The target is a globin from Ponticaulis, with this sequence: MQANDDTATGQLTKSLELLSEKVGDPGALVYAELFRRHPEHEDRFFMDTDGSVRGEMLSQAFDVLMGTDEGRSSANTLATANRFAHDGYDVSESEFNQFFFIIRDVTRDALESQWTAEFENRWADILNKVTGETTNP

The starting design is a 66-residue minibinder: SFFFLYFFLLFFKEFSEEEKRKIAEIFKSMPLTEFQKELLEKMYEQAKKKGLEELARIIKEILEAQ

Predicted structure:
Amino acid sequence: MQANDDTATGQLTKSLELLSEKVGDPGALVYAELFRRHPEHEDRFFMDTDGSVRGEMLSQAFDVLMGTDEGRSSANTLATANRFAHDGYDVSESEFNQFFFIIRDVTRDALESQWTAEFENRWADILNKVTGETTNP
Amino acid sequence: SFFFLYFFLLFFKEFSEEEKRKIAEIFKSMPLTEFQKELLEKMYEQAKKKGLEELARIIKEILEAQ
């Protein structure tokens, strides 16, 4: 019986499914919060005239998060790319990590009473895997 | 992951010249989907339109490596 796997595994993905059901396109919420916290980043998206880059970037972030939730090895790929950025750019690492934290915060806020302890715990574990290698010497 | 490609291009000016070349070489070696090529083509056109020659050159090199 895989009760422990079923309890934790998939909880992040489930929270994202509920988010999508509740708000439709979560991209608008994510980028609104990103630019609210970091208005200096808005100009960086000048190349994204129709929102396609924003959409693809978020889609890739969801794939990383959900892949990690399902036990795939996407965390190792992120650690490799983060090492390139981290070695010269503590600020760039911080900006990278904040994108994932913003996704968590937006999801938690939107779900309100539907946000569970299981979601909280699984998100914390996955974020540690995705971002923790960039902050762990 | 291609999340880092978009991060690199959007935050391009934050990287040193050495870092820009090293990271570009990594992405030149990674195959892109057709959708991803279309996105980079659009970004290339915008970089050229804005006169950002170094960014445009890097995007073009990644596309040509495909």

None of these binders has been made or assayed; all structures and outcomes are computed predictions.

Is glutamate in place of the binder's Gln46 predicted to enhance affinity, reduce it or leave it alone? The prediction is neutral, so the starting design remains the parent, the best design so far. Either side chain reaches from helix 3 to the target's Met47 and Thr49, suggesting that this spot tolerates a negative charge.

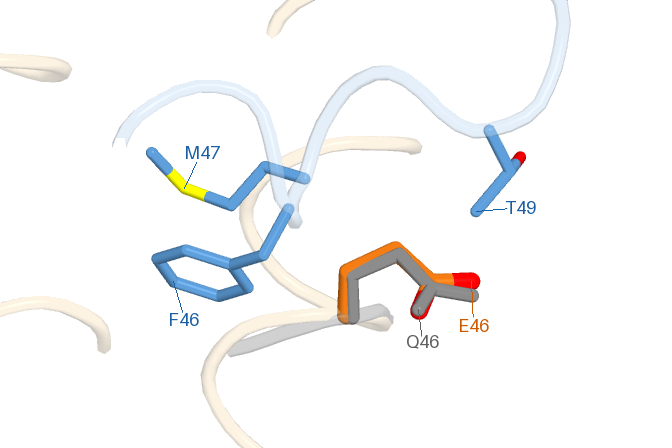
Glutamate (orange) replaces Gln46 (gray) beside the target's Phe46, Met47 and Thr49 (blue). Dashes in these pictures mark polar contacts in a single prediction; the text goes by what most predictions agree on, which may be fewer bonds.

Are histidine in place of Glu19 and tyrosine in place of Ile23 bad news for modelled binding? No, good news: it improves, and both replacements carry forward. On helix 2, position 19 gives up its contact with the target's Tyr89, while Tyr23 reaches the target's Phe84 where isoleucine has no lasting partner. The aromatic pairing may help, but this round cannot separate the two effects.

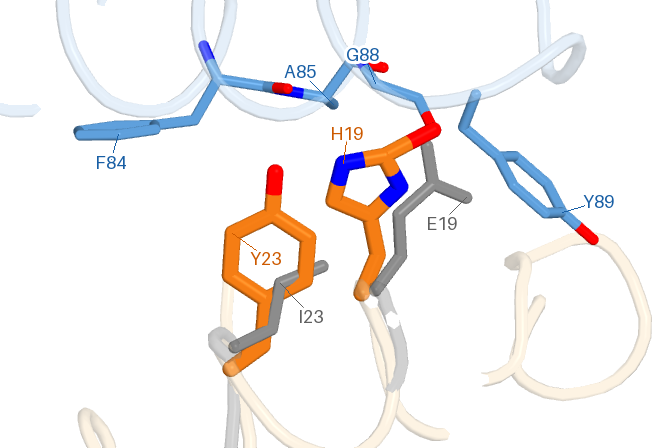
Histidine replaces Glu19 and tyrosine replaces Ile23, with target Phe84 and Tyr89.

Aspartate in place of Phe2 and tryptophan in place of Phe3: keep or toss? Toss; predicted binding worsens greatly. In the parent's helix 1, Phe2 rests on the target's Gln60, and Phe3 fills a largely hydrophobic target pocket of Met57, Gln60, Ala61, Phe96, Phe99 and Phe100. The variant cannot be placed reliably. Tryptophan may be too bulky, or the neighboring charge unwelcome.

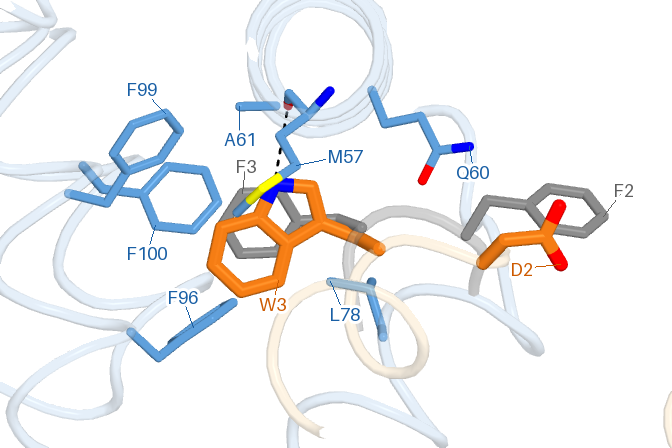
Aspartate replaces Phe2 and tryptophan replaces Phe3, with target Met57, Gln60 and Phe96.

Do proline in place of Glu14 and isoleucine in place of Lys50 give better predicted affinity than the parent has? No, poorer. Pro14 still touches the target's Arg44 but loses glutamate's salt bridge, and it may distort the end of helix 1. On helix 3, Lys50 lies against the target's Phe46, whereas Ile50 only grazes the adjacent Met47. Either replacement could be responsible.

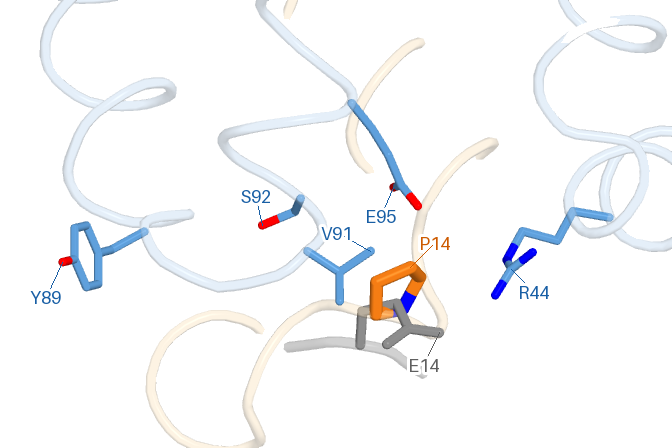
Proline replaces Glu14, with target Arg44, Ser92 and Glu95.

Do isoleucine in place of Phe15 and phenylalanine in place of Leu39 do anything to computed binding? Yes, they weaken it sharply, leaving no dependable bound structure. The parent's Leu39, on helix 3, sits against the target's Ser52 and Glu56, where a ring might not fit. Its loop residue Phe15 has no persistent target contact here, though it could support the binder's fold.

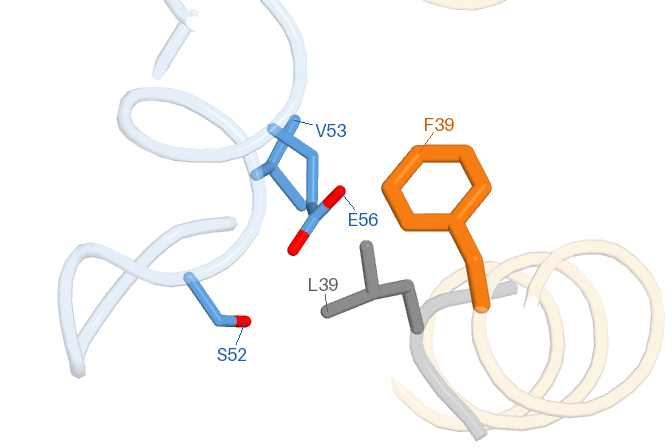
Phenylalanine replaces Leu39, with target Ser52, Val53 and Glu56.

How is histidine in place of Gln46 classed in the predictions: affinity-enhancing, affinity-reducing or affinity-neutral? Neutral, and the parent stays. Histidine keeps contact with the target's Phe46 and Met47 and hydrogen-bonds to the latter's backbone. It loses the target's Thr49, however, and the binder's Leu55 parts from that Met47, so gains and losses may cancel.

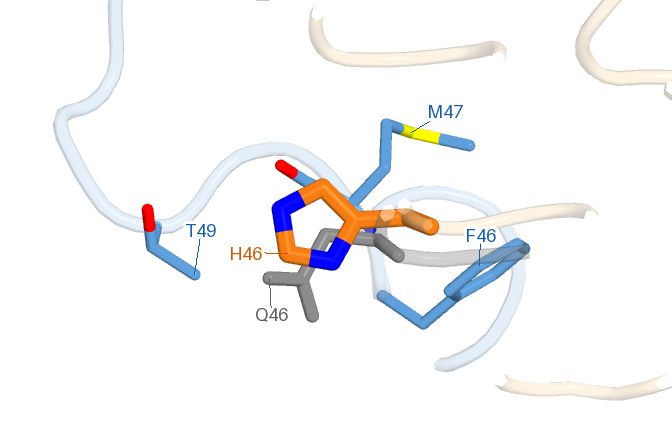
Histidine replaces Gln46, with target Phe46, Met47 and Thr49.

Do tryptophan in place of Phe3 and glutamate in place of Phe7 spell trouble? Yes, predicted binding suffers, and the binder's placement becomes uncertain. The parent's Phe7, one helical turn from Phe3, covers the target's Met57 and Phe96. A carboxylate probably suits that greasy surface poorly, and tryptophan may again crowd the pocket, but neither is tried alone.

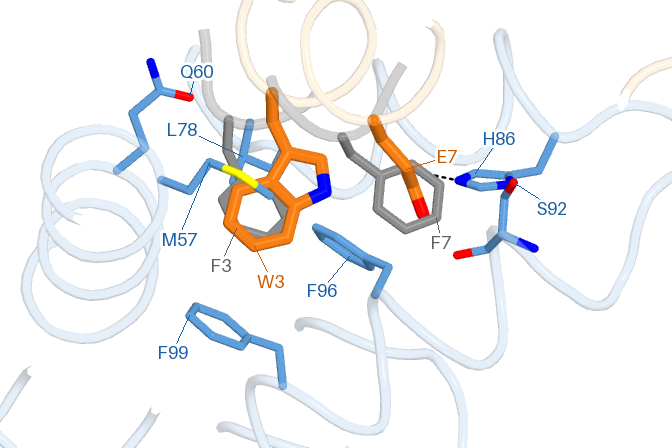
Tryptophan replaces Phe3 and glutamate replaces Phe7, with target Met57, Phe96 and Phe99.

Tyrosine in place of Phe11 and serine in place of Glu14: keep or toss? Keep; modelled binding improves, making this the new parent. Tyr11, on helix 1, preserves phenylalanine's contacts with the target's His41 and Arg44, adds Phe45 and Glu95, and hydrogen-bonds to His41. Ser14 trades the salt bridge for hydrogen bonds to the target's Arg44 and Glu95. Hydroxyls can both donate and accept hydrogen bonds, which may suit this patch of mixed charge, though the credit belongs to the pair.

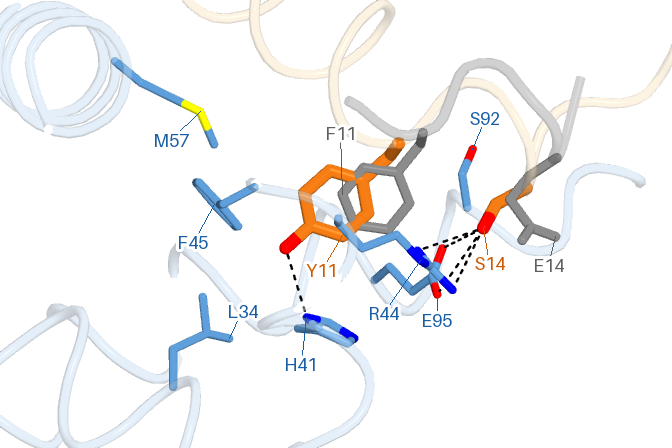
Tyrosine replaces Phe11 and serine replaces Glu14, with target His41, Arg44 and Glu95.

Do asparagine in place of Ala47 and aspartate in place of Leu52 beat the parent's expected affinity? No, it is about equal, and neither is kept. Position 47, on helix 3, only brushes the target's Phe46 and Met47 in both designs. In the following loop, Asp52 loses most of leucine's contact with that Phe46, which suggests this contact is dispensable.

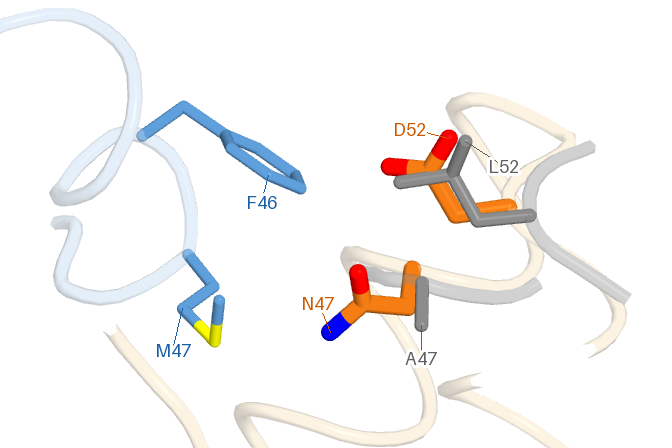
Asparagine replaces Ala47 and aspartate replaces Leu52, with target Phe46 and Met47.

Does isoleucine in place of Phe3 affect predicted binding at all? Yes, it weakens it. Isoleucine still meets the target's Ala61, Phe99 and Phe100 but loses Met57, Gln60 and Phe96. This lone replacement suggests that hydrophobicity is not enough, and that the pocket favors the reach and flat shape of a phenyl ring.

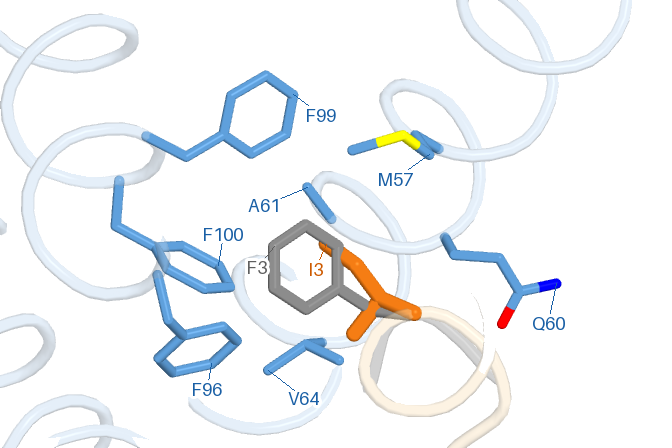
Isoleucine replaces Phe3, with target Met57, Ala61, Phe96 and Phe100.

Are threonine in place of Phe15 and valine in place of Ala47 together modelled as affinity-enhancing, affinity-reducing or affinity-neutral? Reducing, by a wide margin. In this parent, Phe15 leans on the target's Phe84 and Ser92, whereas threonine offers only a hydrogen bond to Ser92. Val47 fits more closely than alanine against the target's Phe46 and Met47, while the binder's Leu55 loses its contact there. The missing aromatic contact is a plausible cause, but valine may share the blame.

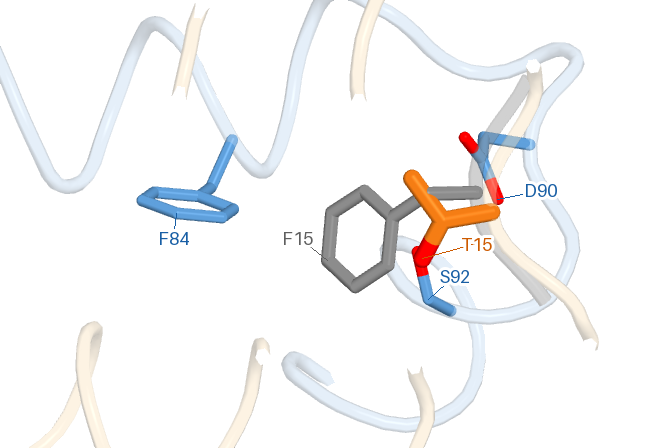
Threonine replaces Phe15, with target Phe84, Asp90 and Ser92.

Is aspartate in place of Ile26 bad news? No, predicted binding rises greatly, and this variant becomes the parent. Neither side chain at this helix 2 position holds a stable target contact. Elsewhere the binder's Phe4 gains the target's Thr77, while helix 2 loses polar links to the target's Asp87 and Asp90. These contacts do not explain so large a gain.

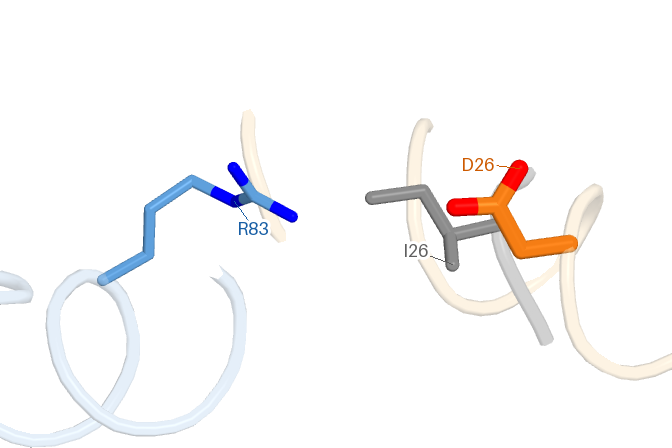
Aspartate replaces Ile26, with target Arg83.

Methionine in place of Phe8 and phenylalanine in place of Tyr23: keep or toss? Toss; computed binding is far worse, with no trustworthy arrangement of the complex. In the parent, Phe8 on helix 1 and Tyr23 on helix 2 both press against the target's Phe84. Removing one's ring and the other's hydroxyl may unsettle this cluster, although their separate effects are unknown.

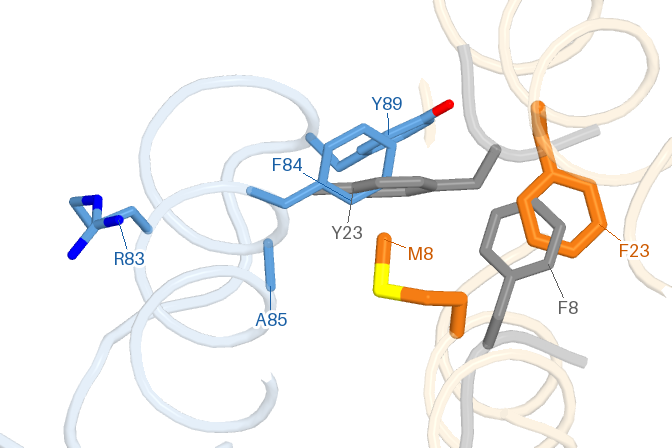
Methionine replaces Phe8 and phenylalanine replaces Tyr23, with target Phe84 and Tyr89.

Do threonine in place of Phe3 and arginine in place of Leu39 improve on the parent's predicted affinity? No, it is much poorer, and where the variant sits is unclear. Small, polar threonine would probably underfill the pocket around Phe3. Arginine, despite the nearby acid, may not reproduce leucine's fit against the target's Ser52, Val53 and Glu56.

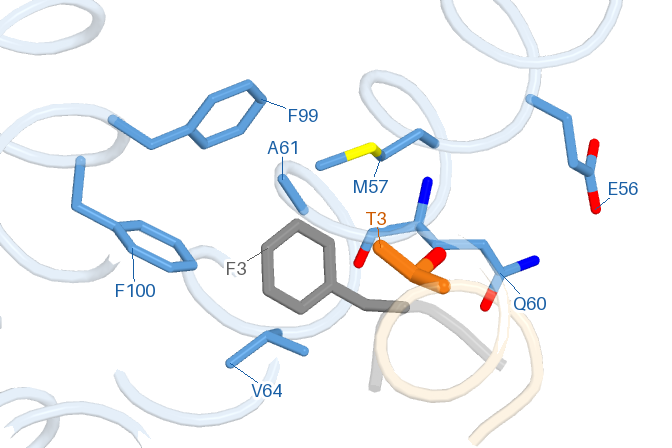
Threonine replaces Phe3, with the variant overlaid on the parent's pose beside target Met57, Ala61 and Phe99.

Does asparagine in place of Phe35 make any difference? Yes, it severely weakens modelled binding. Phe35, on helix 3, lies against the target's Glu56, which asparagine scarcely reaches. The binder shifts, its Phe4 losing the target's Thr77 and Thr80 and its Phe7 losing the target's Phe84. The ring therefore seems to brace the wider interface.

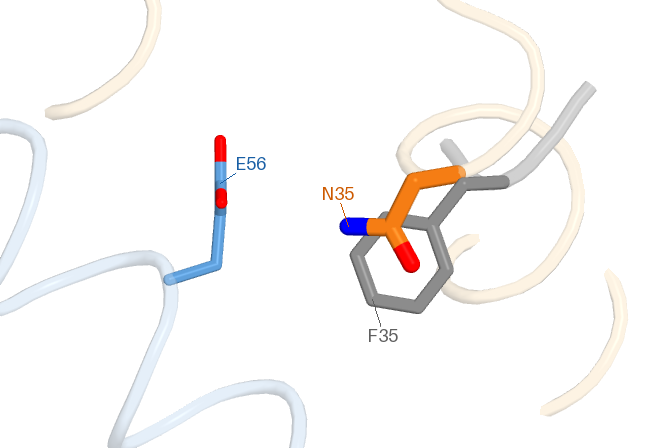
Asparagine replaces Phe35, with target Glu56.

Are leucine in place of Phe3 and histidine in place of Tyr11 expected to enhance affinity, reduce it or leave it alone? The prediction is a steep reduction, without a credible bound position. Leucine, like isoleucine, lacks the ring that seems to suit the pocket. Histidine is shorter than tyrosine and may miss the hydrogen bond to the target's His41. Either could contribute.

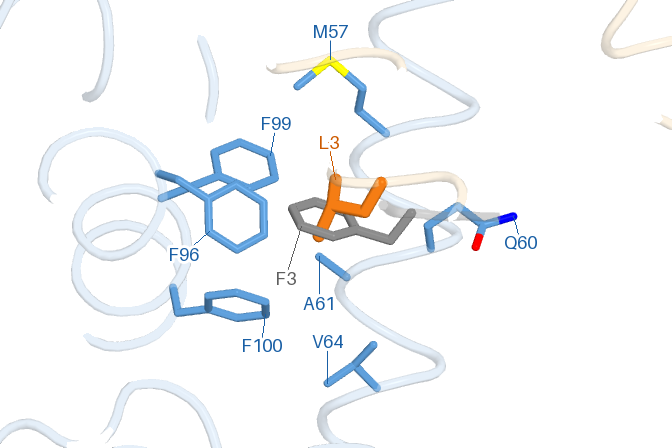
Leucine replaces Phe3, with target Met57, Phe96, Phe99 and Phe100.

The best design overall carries Tyr11, Ser14, His19, Tyr23 and Asp26. Its interface is modelled with confidence, and it is predicted to bind far better than the starting design.

Its sequence is: SFFFLYFFLLYFKSFSEEHKRKYAEDFKSMPLTEFQKELLEKMYEQAKKKGLEELARIIKEILEAQ

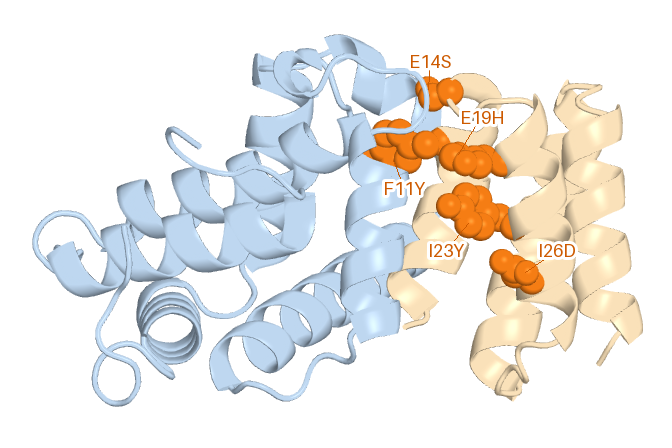
The final complex shows the target in pale blue and the binder in pale orange, with side chains that differ from the start as orange spheres.

Against this globin, the predictions favor an aromatic face on the binder's helix 1. Phe3 fills the target pocket around Met57, Phe96, Phe99 and Phe100, with the binder's Phe4 and Phe7 alongside, and its Phe8, Phe15 and Tyr23 gather around the target's Phe84. Near the target's His41, Arg44 and Glu95, the hydroxyl-bearing pair Tyr11 and Ser14 is preferred. On helix 3, the predictions favor the ring of Phe35 against the target's Glu56, and probably leucine at position 39. Aspartate is strongly preferred to isoleucine at binder position 26, for reasons the contacts leave open, while positions 46, 47 and 52 tolerate the polar replacements tried.

The clearest things to avoid are isoleucine at binder position 3 and asparagine at 35, since each lowers predicted binding alone. Paired replacements warn, less specifically, against other departures from Phe3, acids on the aromatic face, proline at position 14, and removing rings from around the target's Phe84.